User: The target is Protein ApaG from Chromohalobacter salexigens: MSELVEHIQVHVEPEYQAGESAPGDQRYVFSYTITVHNRSAHSIQLLARHWKITQSSGKVQEVRGKGVIGQQPLIGPGQQFRYTSRAVLDGPVGVMEGSYTCLDTTEQRAFEVPIAAFRLAGPNQVH

The starting nanobody, numbered sequentially like the target, is: EVQLVESGGGVVQPGGSLRLSCAASGSLSSLDLLYWYRQAAGIERELIATIQSNGITDYVDSVKGRFTISRDNSENTMYLQMNSLRAEDTGLYYCAAFDLEDWRVEKYWGQGTLVTVSS

A model of the two together, with the target as the first chain:
């Protein structure tokens, strides 16, 4: 029997937000839109997120929090949940990765959903 | 530690109504997720409704439109209003809470209250 996590797909669409950024103040804002698609036969509850953000300078930030966007959504079999959030870096390039802590509401068991690393990058300026 | 105690179960005729209560010994407002589950004889316990700390509710299809979950943090109590009851709603009803404490999932269960729907 496959692990439940093998049926949870996470898709991430990052985007630099020039209008919210101030490079002269070392503030680079990125949005990221995440779709969590539950392809399993069980309902899952998204309980918490854990992010690690590594900037090109080597600076590392870690964020832990309950839920996402103030919610702990229940995602039914074959359903998805889509949300957008933001990250603020003090440089134009970074890598974001992490996990969600989820609950299988049928088996009453917590499990981790890894989120593969994705790049946060400002507009291409120089070679 | 949180203790949960259900009450309000009983015998009711088809089409009738019951209101179940789940009283918490600790602060209900500190719990992230509250649930009602039910278990019919010979069947695994099934989720029927959930309510988040922000008040968002979800239901399984078999009870949508008939059952309403709610919480009253000032009275430390969660409720399940059950209307238009059917024979297949018969079972032991449990309240449960899942909380994220120090990034670990904590589970709390009540002992159950019996609902019997019979003519």
């Amino acid at each position: 029997m496959s692990e439940l996590v093998e049926h949870i797909q996470v898709h991430v669409e990052p985007e630099y937000q020039a209008g919210e950024s101030a490079p002269g103040d070392q503030r680079y804002v990125f949005s990221y839109t995440i779709t969590v698609h539950n392809r399993s036969a069980h309902s899952i509850q998204l309980l918490a997120r854990h992010w690690k953000i590594t900037q090109s300078s080597g600076k590392v930030q870690e964020v832990r929090g309950k839920g996402v966007i103030g919610q702990q959504p229940l995602i039914g079999p074959g359903q998805q949940f889509r949300y957008t959030s933001r990250a603020v870096l003090d440089g134009p390039v970074g890598v974001m990765e992490g996990s969600y802590t989820c609950l299988d509401t049928t088996e009453q068991r917590a499990f981790e959903v890894p989120i593969a690393a994705f790049r946060l990058a400002g507009p291409n300026q120089v070679h | 530690e949180v203790q949960l105690v259900e009450s309000g179960g009983g015998v009711v005729q088809p089409g009738g109504s019951l209101r179940l209560s789940c009283a918490a010994s600790g602060s209900l407002s500190s719990l992230d997720l509250l649930y009602w589950y039910r278990q019919a004889a010979g069947i695994e316990r099934e989720l029927i409704a959930t309510i988040q700390s922000n008040g968002i509710t979800d239901y399984v299809d078999s009870v949508k439109g008939r059952f309403t979950i709610s919480r009253d943090n000032s009275e430390n109590t969660m409720y399940l209003q059950m209307n238009s009851l059917r024979a297949e709603d018969t079972g032991l009803y449990y309240c449960a809470a899942f909380d994220l404490e120090d990034w670990r999932v904590e589970k709390y269960w009540g002992q159950g209250t019996l609902v019997t729907v019979s003519s």

All structures and binding effects here are computed predictions, not measurements.

The first candidate makes the binder edits Y35N and V105F. Y35 hydrogen-bonds to target Q45 and touches target T105, while V105 touches target A110. Is complex formation favoured or disfavoured?

Reply: Strongly disfavoured, the prediction says, and no reliable pose emerges. Asparagine may be too short or phenylalanine too bulky. The starting design remains the template, the best so far.

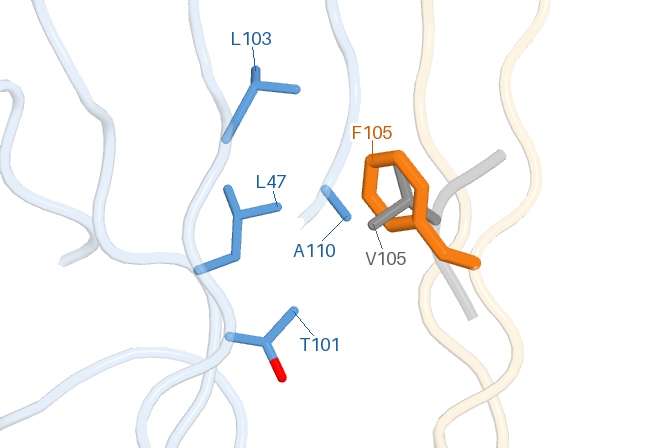
V105F is shown near target L47, L103 and A110, with the old side chain gray, the new one orange and target residues blue. Throughout, dashed lines are the polar contacts of just the one model drawn; the text goes by what most predictions agree on, which may be fewer bonds.

User: Assume L33I and V105P are introduced, where L33 touches target Q45 and Q72, and V105 target A110. Is binding predicted to drop?

Reply: No, it should stay level, so the template stands. Both keep their partners and I33 adds target L47, suggesting that these sites accept other compact nonpolar residues.

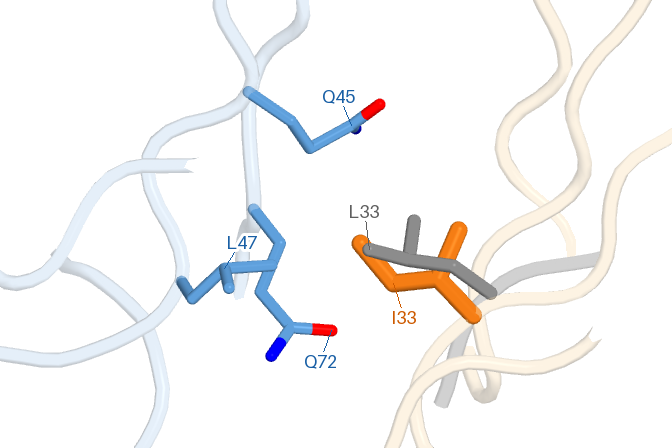
L33I is shown with target Q45, L47 and Q72.

User: W103 lies against target A48, R64 and G65. How would you describe the impact of W103F with V105P?

Reply: Negligible, as modelled, and neither edit is kept. F103 trades target R64 for K66, and P105 adds target L47. A smaller ring seems adequate in this combination.

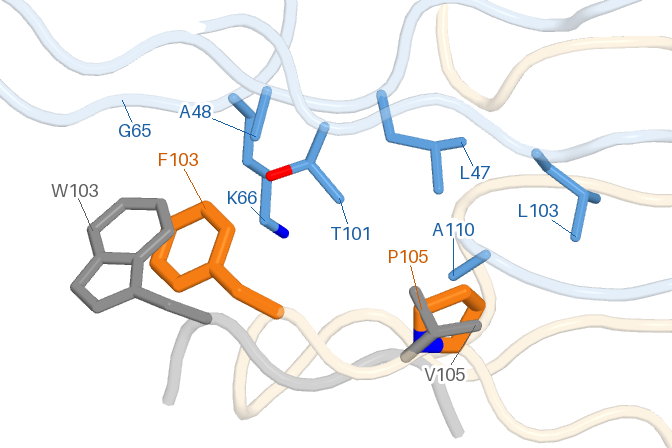
W103F and V105P are shown with target L47, A48, G65, K66 and A110.

User: Q52 rests on target Q72 and hydrogen-bonds to its backbone. Is the Q52L candidate worse at binding than the template?

Reply: Yes, it is predicted to be far worse and is dropped. No dependable pose is found, plausibly because leucine's side chain cannot make that hydrogen bond.

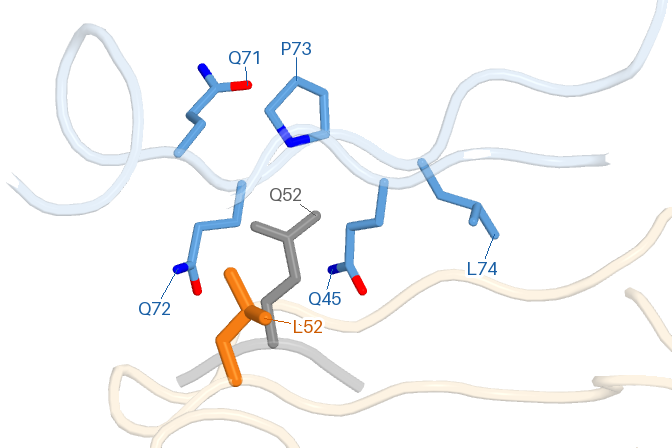
Q52L is shown with target Q71, Q72, P73 and L74.

User: E106, in CDR3, has no lasting contact with the target. Which direction does binding move with E106R?

Reply: Sharply upward in the prediction, making this the new template. R106 has no lasting contact either, so contacts don't explain the gain. Reversing the charge might help through longer-range electrostatics or loop shape.

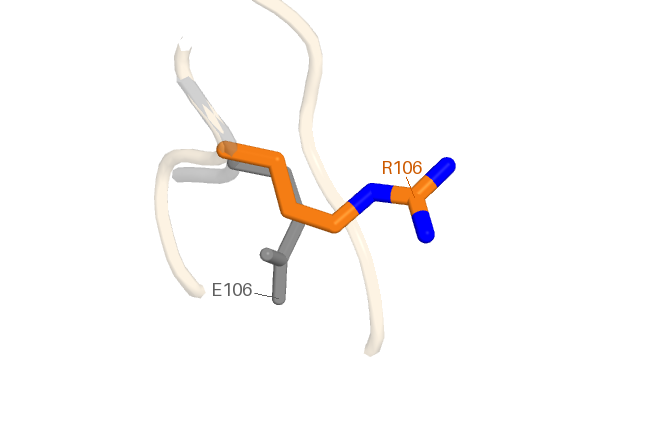
E106R is shown with no target residue close enough to draw.

User: Q52 bonds to target Q72, and F98 touches target L103 and Q108. Do Q52H and F98N favour complex formation?

Reply: They heavily disfavour it in the model, so the template stays. There is no trustworthy pose, and either an altered hydrogen bond or lost nonpolar surface could be responsible.

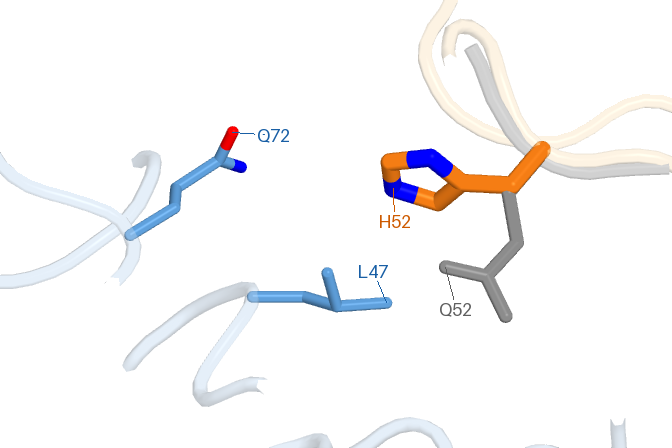
Q52H is shown near target L47 and Q72, with the old binder laid onto the new pose.

User: K107 touches target Q108 and bonds to its backbone. If K107M joins L33I and V105P, is binding predicted to drop?

Reply: No, it is predicted to hold steady, and nothing carries forward. I33 and P105 keep the same partners. M107 still touches target Q108 without the hydrogen bond, which suggests that bond is dispensable.

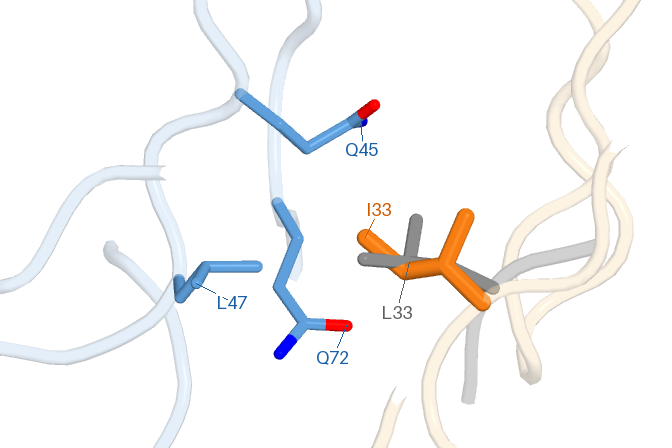
L33I is shown beside target Q45, L47 and Q72.

User: What is the impact of just L33I and V105P on this template, at the sites facing target Q45, Q72 and A110?

Reply: Negligible again by prediction, leaving the template unchanged. Those contacts persist, as suits conservative replacements, although binder L100 loses its packing against target L47 and K66.

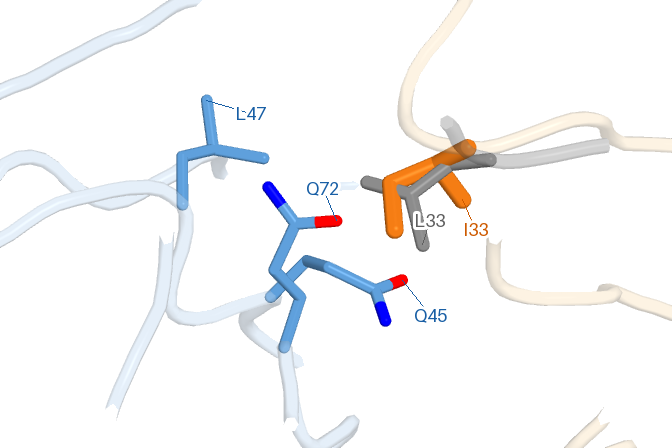
Target Q45, L47 and Q72 are drawn around L33I.

User: Y35 bonds to target Q45, and F98 meets target L103 and Q108. Is a candidate with Y35S and F98Q worse than the template?

Reply: Yes, its computed binding is far worse, and it is set aside. No clear pose emerges. Swapping two rings for smaller polar groups probably removes too much packing, though neither edit is isolated.

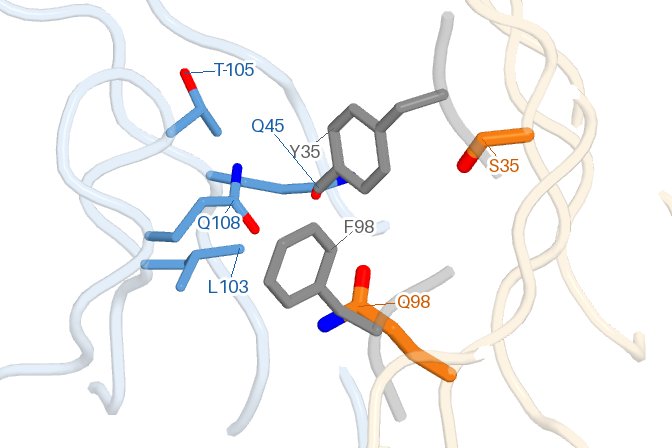
Y35S and F98Q are shown with target Q45, L103, T105 and Q108.

User: V105 touches target A110, and K107 bonds to target Q108. Where does binding move with V105I and K107E?

Reply: Predicted binding stays flat, so the template holds. I105 also reaches target L47, while E107 has no steady partner. Both sites may be tolerant, or the effects may cancel.

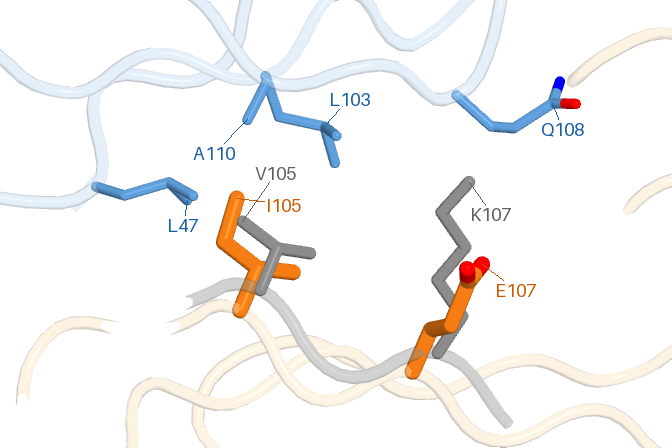
V105I and K107E are shown with target L47, L103, Q108 and A110.

User: Y35, I56 and V105 meet target Q45, Q71 and A110, respectively. Is complex formation favoured by Y35S, I56S and V105Y?

Reply: It is predicted to be strongly disfavoured, and none is kept. The pose is uncertain. Every candidate replacing Y35 so far fares badly, which hints that it matters, but other edits always come along.

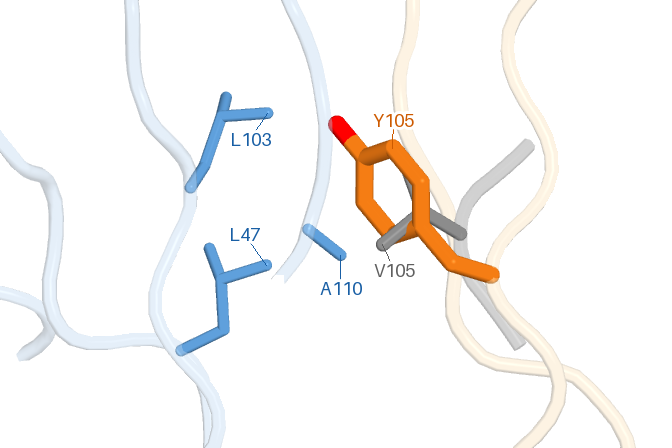
V105Y is shown with target L47, L103 and A110.

User: Assume L33I comes alone, at the site touching target Q45 and Q72. Is binding predicted to drop?

Reply: No, it is expected to stay level, and the template keeps leucine. Isoleucine touches the same pair, so the isomers appear interchangeable here.

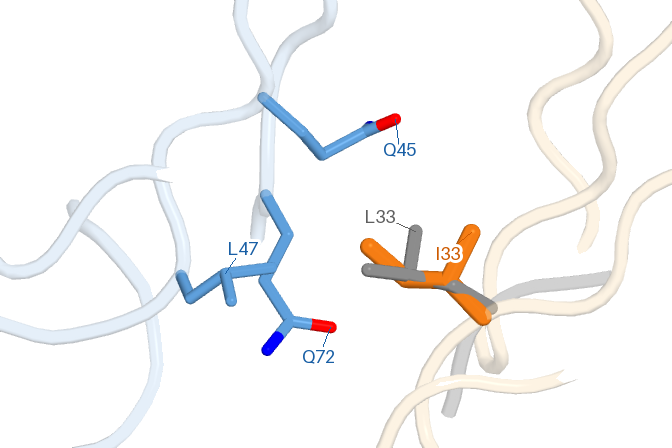
L33I is shown against target Q45, L47 and Q72.

User: How would you describe the impact of L33I and V105P with F98L, replacing the ring against target L103 and Q108?

Reply: Positive, as predicted, and all three enter the template. L98 touches target L47 and L103, P105 adds target L47, and I33 keeps its partners. The other two edits are neutral without F98L, so it likely supplies the gain, perhaps by fitting this nonpolar patch better.

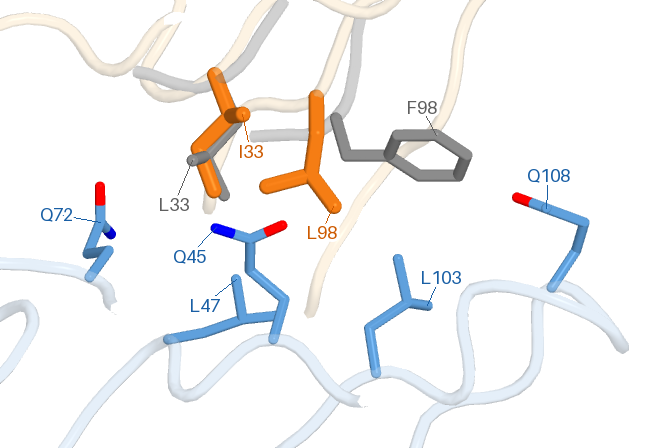
L33I and F98L are shown with target Q45, L47, Q72, L103 and Q108.

User: D32 forms a salt bridge with target K66, I33 touches target Q45 and Q72, and L98 covers that patch. Is a candidate with D32S, I33Q and L98S worse?

Reply: Yes, far worse in the model, so the template stands. No convincing pose remains, possibly because a charge pair and nonpolar packing disappear together.

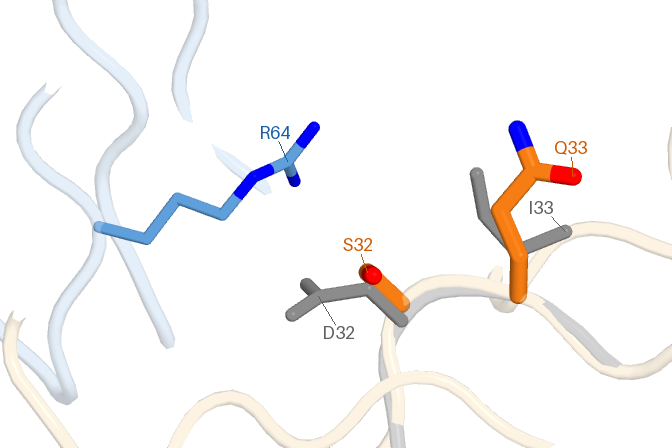
D32S and I33Q are shown near target R64, with the old binder laid onto the new pose.

User: N54 bonds to the backbone of target G70. Which way does binding move with N54R plus D32Q and I33Y, at the sites facing target K66, Q45 and Q72?

Reply: Steeply downward, by prediction, and the edits are discarded. Without a reliable pose, lost charge pairing and crowding by larger side chains are only possible explanations.

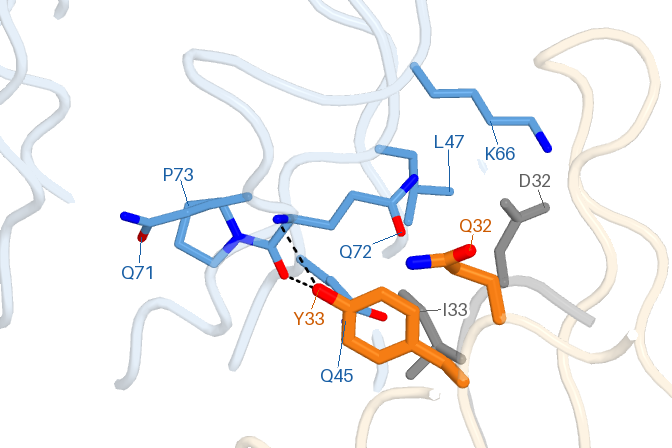
I33Y and D32Q are shown with target Q45, L47, K66 and Q72.

User: P105 touches target L47 and A110, and K107 bonds to target Q108. Do P105V and K107R favour or disfavour complex formation?

Reply: They slightly favour it in the model and join the template. V105 keeps both partners, while R107 lies against target Q108 and bonds to its backbone. Arginine's reach may help, but the edits aren't separated.

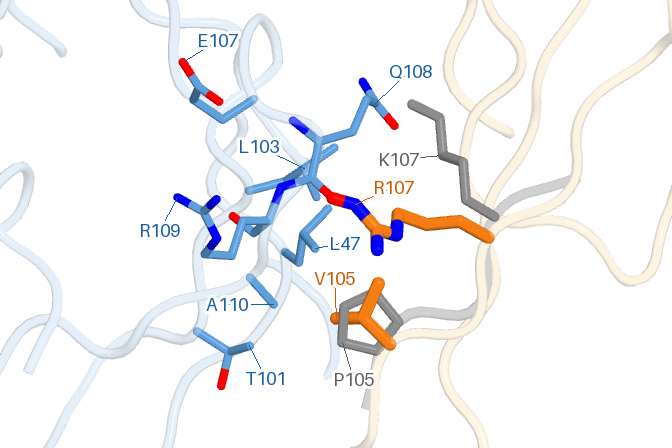
P105V and K107R are shown with target L47, L103, Q108 and A110.

User: S30 has no steady target contact, while W103 spans target A48, R64, G65 and K66. With S30G and W103F, is binding predicted to drop?

Reply: Yes, it is predicted to drop, so neither is kept. F103 retains only target R64 and G65, and binder Y37 and R107 lose their bonds to target Q108. The smaller ring may matter, but W103F is tolerated alongside V105P earlier, so context or glycine's flexibility could contribute.

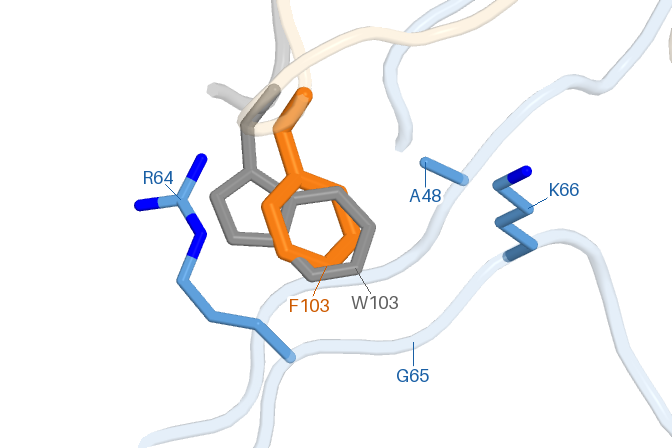
W103F is shown with target A48, R64, G65 and K66.

User: Q52 and N54 bond to the target backbone at Q72 and G70, respectively. What is the impact of Q52H with N54S?

Reply: Strongly negative, the prediction says, and the template stays. H52 still bonds to target Q72, though no longer to its backbone, S54 has no steady partner, and Y35 loses its bond to target Q45. This target loop seems to need precisely placed hydrogen bonds.

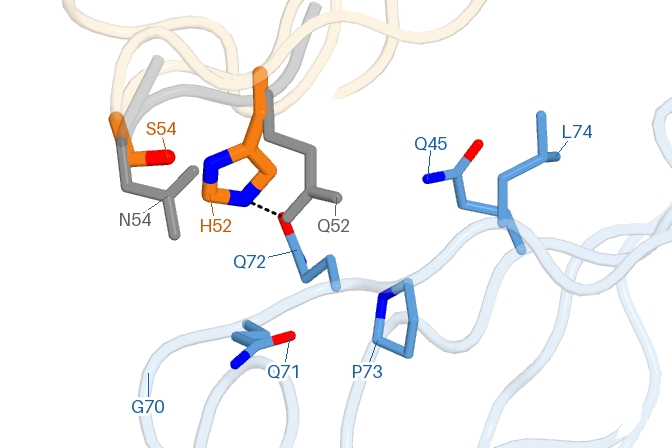
Q52H and N54S are shown with target Q45, G70, Q71 and Q72.

User: Which design is best overall?

Reply: The one carrying L33I, F98L, E106R and K107R, predicted to bind far better than the start and with a confidently modelled interface: EVQLVESGGGVVQPGGSLRLSCAASGSLSSLDILYWYRQAAGIERELIATIQSNGITDYVDSVKGRFTISRDNSENTMYLQMNSLRAEDTGLYYCAALDLEDWRVRRYWGQGTLVTVSS

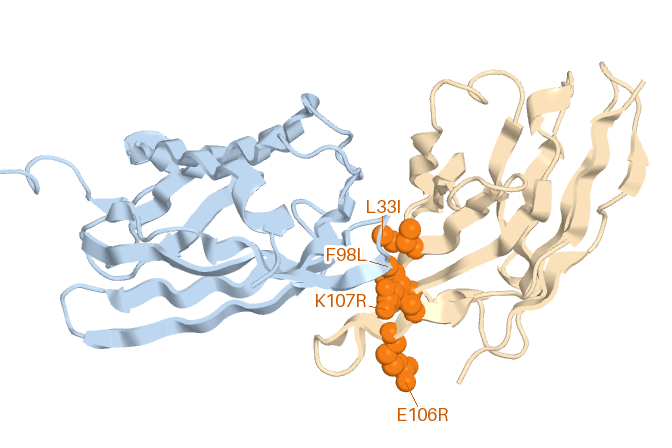
The final complex is shown with the target pale blue, the binder pale orange and side chains that differ from the start as orange spheres.

User: What does this target want from a binder?

Reply: The predictions favour amides at binder 52 and 54 for the backbone of target Q72 and G70, with the clearest evidence for Q52. They also favour keeping Y35 against target Q45 and acidic D32 against target K66, though that evidence comes from combined edits.

Nonpolar packing supplies much of the rest: leucine at binder 98 on target L47 and L103, leucine or isoleucine at 33, a compact residue at 105, and preferably tryptophan at 103. Arginine at binder 106 is strongly preferred to glutamate despite lacking steady contact, while 107 is tolerant, with perhaps a slight edge for arginine.

The predictions argue against leucine at binder 52, and against combinations that shrink Y35, make 98 polar or put aromatic rings at 33 or 105.